# Fitting a nanobody to a DUF3224 protein

The starting design is a 120-residue nanobody with no well-defined position on its target, a DUF3224 domain-containing protein from Streptomycetaceae. All structures and binding outcomes here are computed predictions, not laboratory measurements.

Target sequence: MTQMRIQATFVVDVWDGTDDDQVDGGPVTGRVELTKTYTEGDVKGSATGHMVTTQGPGGAAYVAQERVTGIMGGRTGTFVLEHRATQVPGTDPVTWAGIVPGSGTGELAGVSGEGSLGHGTLDLQVEFATDGAA

Starting nanobody: QLQLQESGPGLVKPSETLSLTCTVSGGSVISLFYGYGWIRQPPGKGLEWIGHIDYMKSTKYNPSLENRVTISVDTSKNQFSLKLSSVTAADTAVYYCARDRYGRRDFDHRGQGTLVTVSS

Computed backbone of the complex, before any changes:
């Protein structure tokens, strides 16, 4: 088991959002299909993801999952990243990201980790099942 | 309706720090779906991206400016700011604050702009 702090940046290449029908006086809910490119740092590759959103005057939230394909911490494969945030107006958001257990493939088989995902940034504490022994 | 308004001194002396504030109304400076940032347009030139800040208070800056730039947010005033140190005449420009989407640098909403002149 090898532990590593993973820090990376990304851009969103495609954002395809659709609002749901809404109830008068309630928040807007919606769905987003998105793709990303991880550009700098400890992750290089691409992702395809799905997000569900709620946004209104009393607060906002999202939950998302994305499959990342590429290289993380020098290891080639894929993994699924789950992430979410909730914001009450006037406060900093509560955020979380985690690698879905069992989702790693290739050299990422058995990977686990958690942390946060910002606007164009990823910050995870990751544990690799292989120690990367050279 | 989202509105962004720049404020700050229009004249800055060489070697000093340019300091601007953007007041956000009709929306929150902390947003799960957008970041906020600064762009500028020097006289007779195109728009130049300066940098942005997101809801995690993570920043990204234009590499050509990054050692002189600080962007910060004040959630209690619903504002974000730009500081650009050690200015020269080359920093004379119209400065805009803007909302961006996920680091794309195509800022979909921006303020009216404020001219900052660097001059003795």
């Amino acid at each position: 088991m090898t532990q590593m702090r993973i820090q990376a940046t990304f851009v969103v290449d495609v954002w395809d959002g659709t609002d749901d029908d809404q109830v008068d006086g309630g928040p807007v809910t919606g769905r987003v299909e998105l793709t990303k490119t991880y550009t700098e740092g400890d992750v290089k590759g691409s992702a395809t993801g799905h997000m569900v959103t709620t946004q209104g005057p009393g607060g906002a939230a999202y939950v998302a999952q994305e499959r990342v394909t590429g290289i993380m911490g020098g290891r080639t494969g894929t993994f699924v990243l789950e992430h979410r945030a909730t914001q009450v107006p006037g406060t900093d958001p509560v955020t979380w990201a985690g690698i879905v257990p069992g989702s790693g493939t290739g050299e990422l088989a058995g990977v686990s980790g958690e942390g946060s995902l910002g606007h164009g940034t990823l910050d995870l504490q990751v544990e690799f099942a292989t120690d990367g022994a050279a | 309706q989202l509105q962004l308004q720049e404020s700050g001194p229009g004249l800055v002396k060489p070697s000093e720090t340019l300091s601007l504030t953007c007041t956000v109304s009709g929306g929150s400076v902390i947003s799960l779906f957008y970041g906020y940032g600064w762009i500028r347009q020097p006289p007779g030139k195109g728009l130049e991206w300066i940098g942005h800040i997101d809801y995690m208070k993570s920043t990204k800056y234009n590499p050509s400016l990054e050692n002189r730039v600080t962007i910060s947010v004040d959630t209690s005033k619903n504002q974000f700011s730009l500081k650009l140190s050690s200015v020269t005449a080359a920093d004379t420009a119209v400065y805009y604050c803007a909302r961006d989407r996920y680091g794309r640098r195509d800022f979909d909403h921006r303020g009216q702009g404020t001219l900052v002149t660097v001059s003795s």

Residues are numbered sequentially along each chain, not by an antibody scheme. Mutations are always in the nanobody, whose binding loops are CDR1, CDR2 and CDR3. Each mutant is made from and compared with the reference, the best design so far.

## Across the three binding loops

What does Ser31→Gly do in CDR1? It is predicted to be neutral, and the reference stays. Glycine removes a hydroxyl group and frees the backbone, but neither version settles on the target, so there are no reliable contacts to compare.

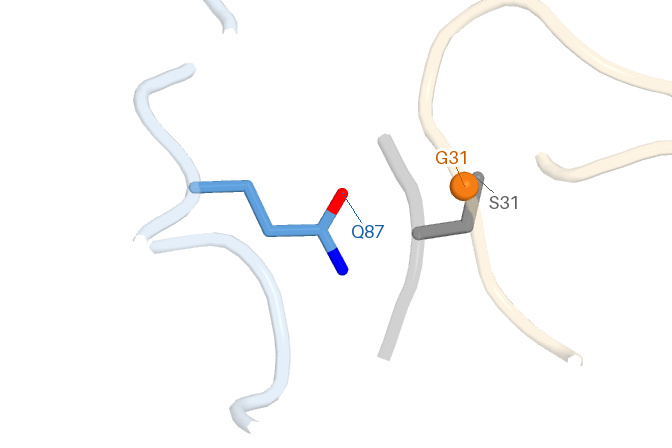
Ser31→Gly is shown near target Gln87, with the old side chain in gray, the new residue in orange and the target in blue. Each close-up shows one of several predicted models, with close polar atoms joined by dashes; a bond that most other predictions lack is treated as absent in the text.

How does Met56→Thr in CDR2 fare with Tyr102→Phe and Gly103→Ser in CDR3? Predicted affinity is about the same, and the mutations are dropped. Shortening the methionine and redistributing hydroxyl groups leaves the nanobody's placement uncertain.

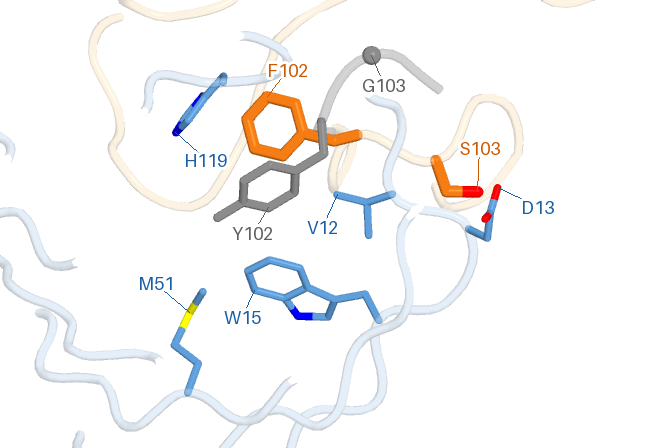
Tyr102→Phe and Gly103→Ser appear with target Val12, Asp13, Trp15, Met51 and His119.

What if Gly103→Ser is paired with Gly35→Val in CDR1? This pair is predicted to be neutral and is not kept. The mutant does take up a position, with Val35 against target His119 and Ser103 making no lasting contact, but that brings no predicted advantage.

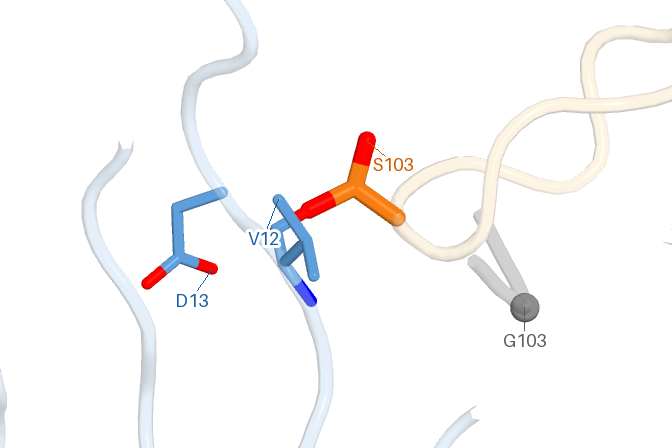
Gly103→Ser is shown near target Val12 and Asp13, with the reference superimposed on the mutant's pose.

What follows from Ser28→Ala, Leu32→Asp and Tyr34→Leu, all in CDR1? Predicted affinity is lower, so the reference stands. The loop loses hydroxyl groups and an aromatic ring while gaining a negative charge. With neither design reliably placed, contacts cannot tell us which change matters.

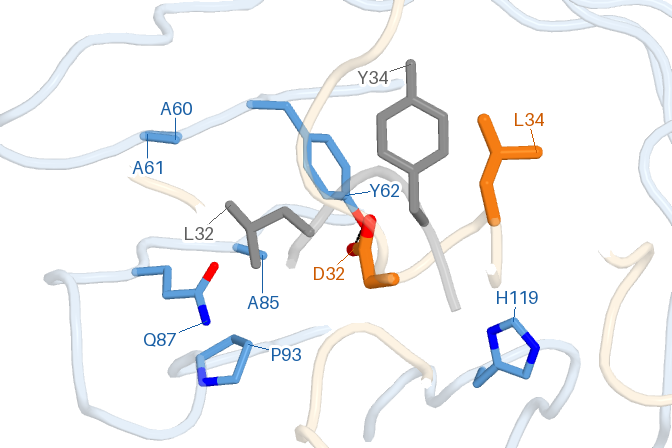
Leu32→Asp and Tyr34→Leu are drawn among target Ala60, Tyr62, Ala85, Gln87, Pro93 and His119.

How about Leu32→Tyr in CDR1 with Lys57→Arg in CDR2? The combination is predicted to be deleterious and is set aside. Both side chains grow, and position 57 stays positive. The placement remains unresolved, leaving the loss unexplained.

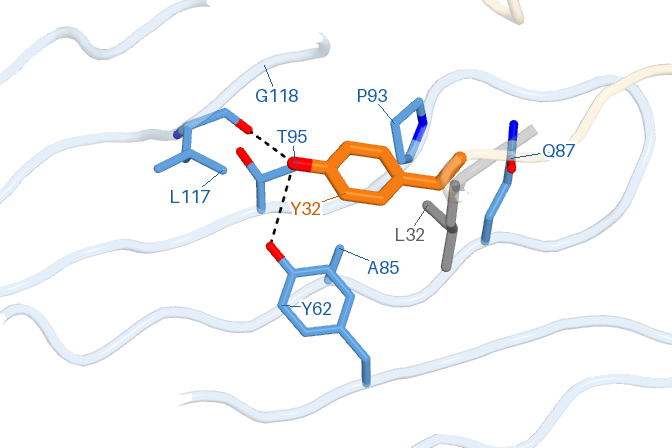
Leu32→Tyr is shown with target residues including Tyr62, Ala85, Gln87 and Pro93.

## CDR2 and its surroundings

Does Asp54→Ser make a difference? Predicted affinity is essentially unchanged, as is the reference. Exchanging a negative charge for a small neutral group does not give the nanobody a definite place to sit.

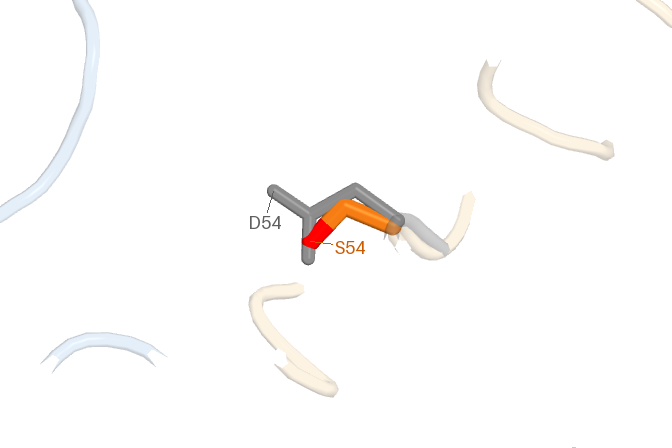
Asp54→Ser is shown with the reference superimposed on the mutant's pose and no target residue near enough to draw.

What is the effect of Lys57→Pro? It is predicted to be neutral and is not carried forward. Proline removes a positive charge and restricts the backbone, yet the binding position is still uncertain.

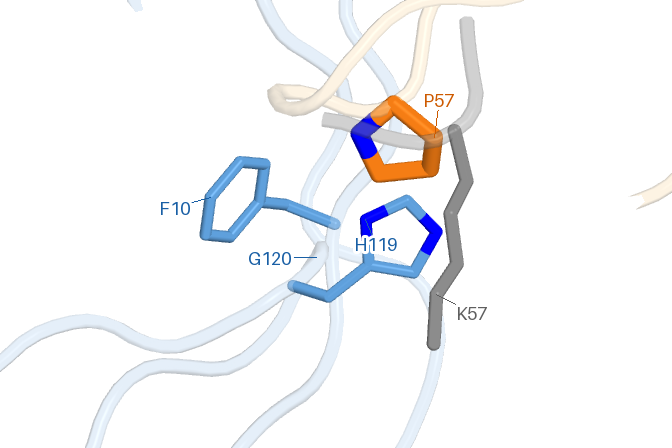
Lys57→Pro appears near target Phe10, His119 and Gly120, with the reference overlaid on the mutant's pose.

What happens when Gly35→Ala joins Met56→Leu and Ser58→Gln? Predicted affinity is far higher, and this mutant becomes the reference. The previously unplaced nanobody now has a defined seat. Leu56 rests against target Phe10 and Val12, and Gln58 hydrogen-bonds to the backbone of target Val12.

This chemistry suits an exposed strand: leucine covers hydrophobic side chains while glutamine's amide reaches the polar backbone. Ala35 has no consistent target contact, though it might steady CDR1. The mutations arrive together, so none can take the credit alone.

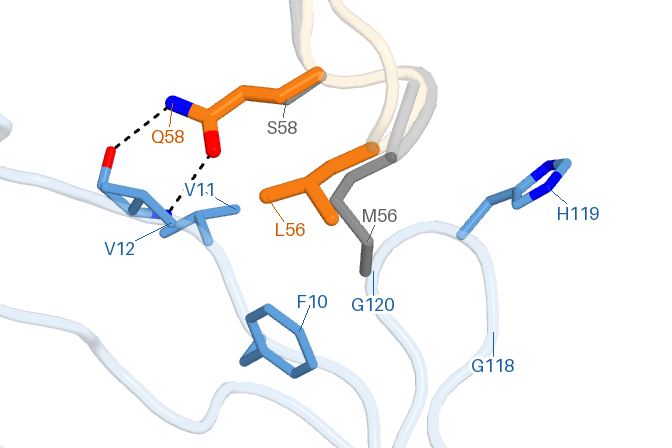
Met56→Leu and Ser58→Gln are shown with target Phe10, Val11, Val12 and His119, with the earlier nanobody overlaid on the mutant's pose.

How does this reference respond to Tyr55→Thr? The mutation is predicted to be strongly deleterious, so tyrosine stays. Tyr55 only grazes target Trp15 and His119, yet with threonine the nanobody loses its defined placement. Such light contacts hardly explain so large an effect. The ring may support the loop's shape or fill space that a short, branched side chain cannot.

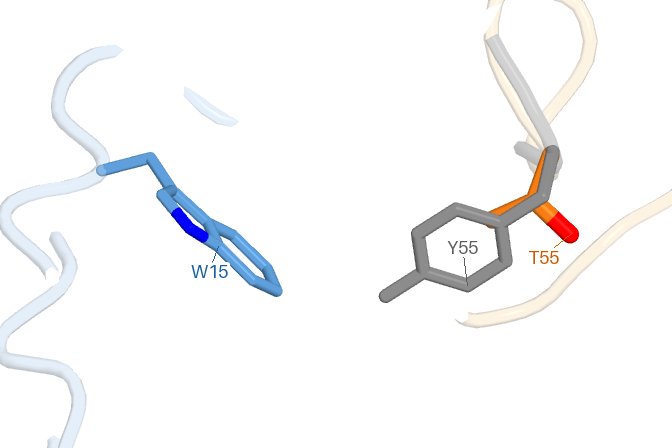
Tyr55→Thr is shown beside target Trp15, with the mutant superimposed on the reference's pose.

And Tyr55→Phe together with Lys57→Ala? Predicted affinity is higher, and both mutations enter the reference. Phe55 packs against target Trp15, which tyrosine only brushed. Ala57 keeps the contact that lysine made with target His119 and adds a hydrogen bond to it through its own backbone.

The nanobody also shifts, bringing Ile53 against target His119 and letting Ser28 touch and hydrogen-bond to target Asp92. A less polar ring and a smaller side chain nearby plausibly allow a closer fit, though this mutant cannot separate their effects.

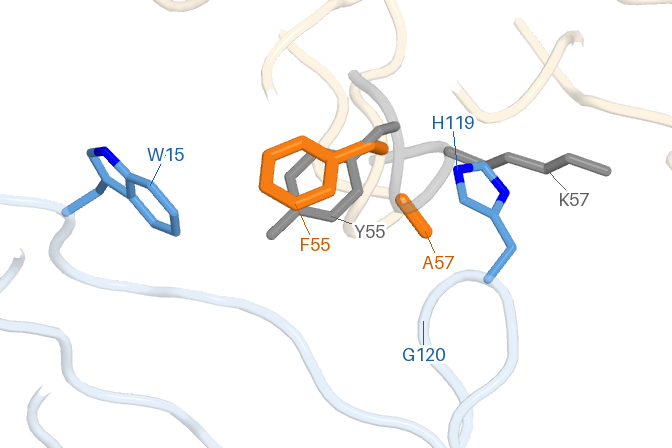
Tyr55→Phe and Lys57→Ala appear with target Trp15, His119 and Gly120.

What does the reversal Ala57→Lys do by itself? Predicted affinity is lower, and alanine is retained. Lysine still touches target His119, but the backbone hydrogen bond disappears. Farther away, Ser28 leaves target Asp92 for the backbone of target Gly90, and Ile30 loses target Pro93.

Tyr34 now packs against target Gln55 and Arg101 forms a salt bridge with target Asp19, without making up the difference. This single mutation isolates a benefit of Ala57, probably because its small size lets the backbone approach the histidine.

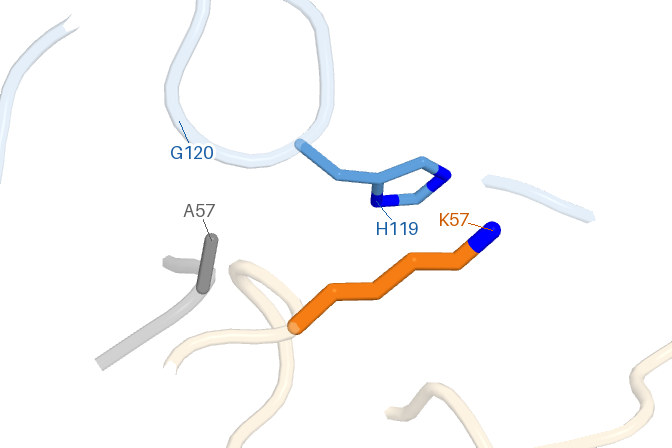
Ala57→Lys is drawn beside target His119 and Gly120.

What comes of combining Tyr34→Thr with Phe55→Tyr? The pair is predicted to be deleterious, and the reference holds. Thr34 hydrogen-bonds to target Gln55, which Tyr34 scarcely reached. Tyr55 maintains the packing against target Trp15 and adds a backbone hydrogen bond to target His119.

However, the nanobody moves. Leu32, Arg101 and Arg104 gain contacts with target Tyr62, Asp19 and Gly17 respectively, while Ser28 loses target Asp92 and Ile30 loses target His119. The new arrangement seems worth less than the old despite its added bonds, and neither mutation can be blamed alone.

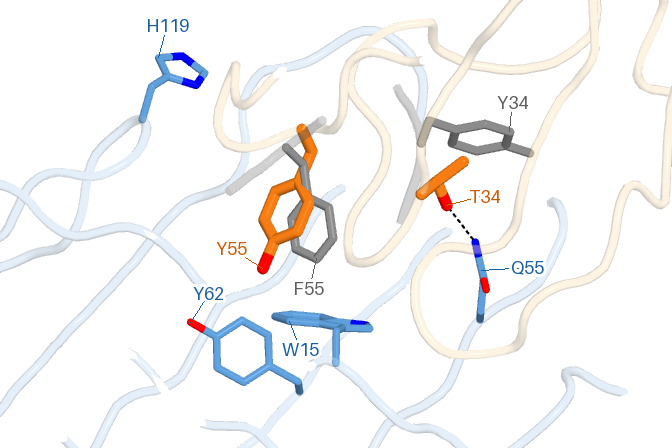
Phe55→Tyr and Tyr34→Thr are shown with target Trp15, Gln55, Tyr62 and His119.

How do Ser31→Lys, Asp54→Lys and Ala57→Gln act together? Predicted affinity is far lower, and all are discarded. Position 31 still skims target Gln87, and position 54 keeps its backbone hydrogen bond to target His119. Gln57, however, gives up alanine's hold on that histidine and lies against target Val12 and Trp15.

Its neighbors change partners: Phe55 trades target Trp15 for Gly118 and His119, and Leu56 trades target Val12 for Tyr62. Ser28 also stops packing against target Asp92. Crowding by glutamine would fit the preference for alanine over lysine at 57, but the added positive charges may also contribute.

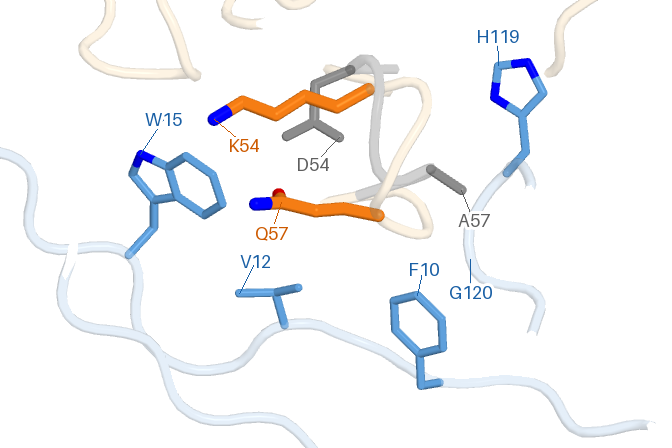
Ala57→Gln and Asp54→Lys appear among target Phe10, Val12, Trp15, His119 and Gly120.

## CDR1 and CDR2 along the target's strands and loops

What does Ser28→Arg do beside target Asp92? It is predicted to be beneficial and joins the reference. Serine's hydrogen bond gives way to a salt bridge with the aspartate, and the longer side chain also lies along target Gly90 and Thr91. Reach and complementary charge probably explain the gain.

Elsewhere, Gln58 adds a hydrogen bond to the backbone of target Phe10 and Arg104 forms a salt bridge with target Asp19, although Leu56 loses target Val12.

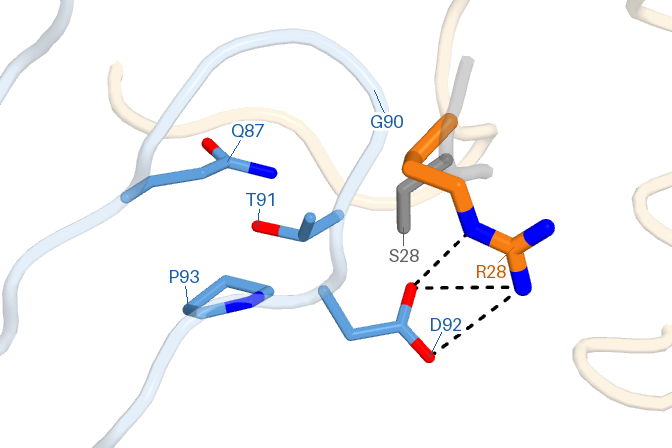
Ser28→Arg is shown with target Gln87, Gly90, Thr91, Asp92 and Pro93.

What results from Phe33→Met? Predicted affinity is lower, so phenylalanine remains. Its ring lies across target Trp15, Thr53, Gln55, Ala60, Ala61 and Tyr62. Methionine keeps much of this and adds a backbone hydrogen bond to target Gln55, but misses the alanines.

Gln58 also loses its bond to target Phe10, while Tyr34 gains packing against target Gln55 and Arg101 pairs with target Asp19. A broad, rigid ring appears to fill this patch better than a flexible chain.

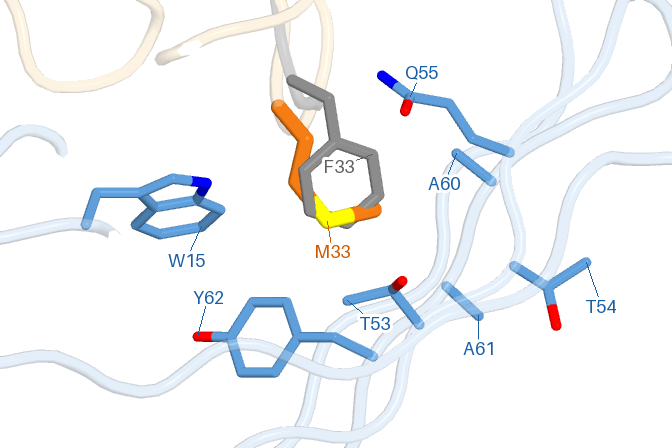
Phe33→Met is drawn among target Trp15, Thr53, Gln55, Ala60, Ala61 and Tyr62.

What if Ile53→Val and Gln58→Asn each remove one carbon from CDR2? The pair is predicted to be strongly deleterious and is not kept. Val53 no longer holds isoleucine's contact with target His119. Asn58 still touches target Val12, but lacks glutamine's packing against target Val11 and its hydrogen bonds to the target backbone at Phe10 and Val12.

The backbone bonds from Asp54 and Ala57 to target His119 vanish too. Similar chemistry with shorter reach seems to loosen the whole loop, though each mutation's share is unknown.

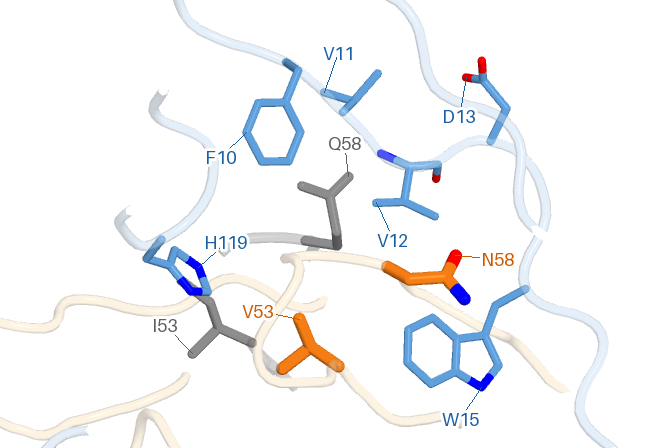
Gln58→Asn and Ile53→Val appear with target Phe10, Val11, Val12, Asp13, Trp15 and His119.

How does Leu32→Phe fare? Predicted affinity is far lower, and leucine stays. Leu32 nestles among target Ala60, Ala85, Thr86, Gln87 and Pro93, with its backbone hydrogen-bonded to that glutamine. Phenylalanine preserves all this, adding contact with target Tyr62 and a backbone hydrogen bond to target Gln55. Leu56 regains target Val12, while Arg104 loses its salt bridge to target Asp19.

These contacts do not readily explain so large a drop. The site may prefer a medium-sized aliphatic residue, which would also fit the earlier losses with aspartate and tyrosine here, although those came with other mutations.

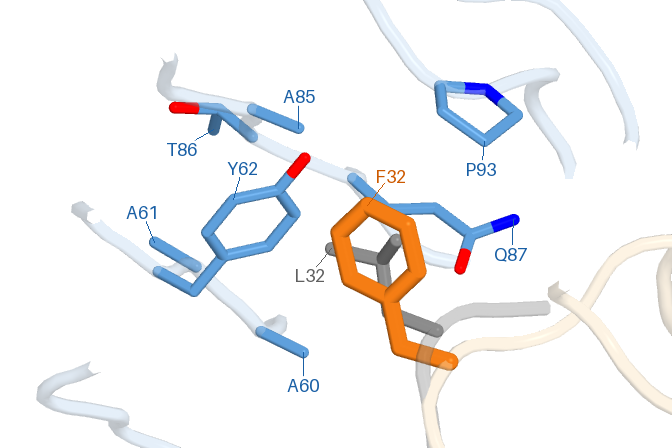
Leu32→Phe is shown among target Ala60, Tyr62, Ala85, Thr86, Gln87 and Pro93.

## The whole interface

The best design carries Ser28→Arg, Gly35→Ala, Tyr55→Phe, Met56→Leu, Lys57→Ala and Ser58→Gln. Its predicted affinity is far higher than that of the starting design, and its interface is modelled with confidence.

Final nanobody: QLQLQESGPGLVKPSETLSLTCTVSGGRVISLFYAYGWIRQPPGKGLEWIGHIDFLAQTKYNPSLENRVTISVDTSKNQFSLKLSSVTAADTAVYYCARDRYGRRDFDHRGQGTLVTVSS

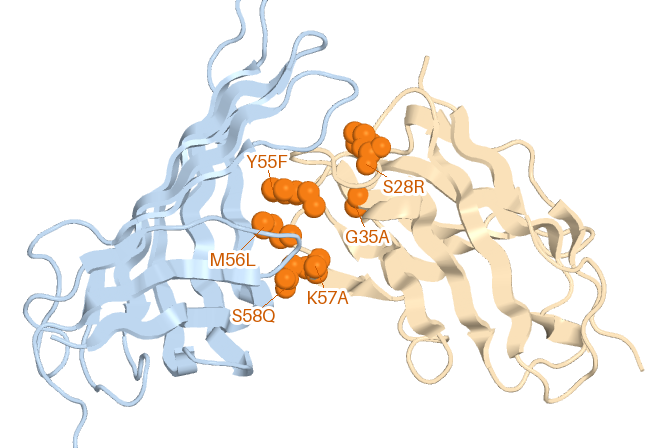
The final complex is shown with the target in pale blue, the nanobody in pale orange and the side chains that differ from the start as orange spheres.

In CDR1, the predictions favor a long, positive side chain at 28 to meet target Asp92, leucine at 32 against the patch around target Ala85 and Pro93, and an aromatic ring at 33 spanning target Trp15 and Tyr62. The backbones of Ile30 and Leu32 tie this loop to target Gln87.

In CDR2, they favor a close approach to target His119, with isoleucine at 53, a small alanine at 57 and backbone hydrogen bonds from 54 and 57, joined by framework Val73. Phenylalanine at 55 and leucine at 56 cover the hydrophobic surface of target Trp15 and Phe10, while glutamine at 58 reaches the target strand's backbone. CDR3 adds Tyr102 against target Trp15 and Arg104 opposite target Asp19.

The predictions argue against phenylalanine at 32, losing the ring at 33 or 55, long side chains at 57, and shortening 53 and 58 together. They favor side chains sized to let the loops sit on the target at the same time, since extra contacts alone do not ensure higher predicted affinity.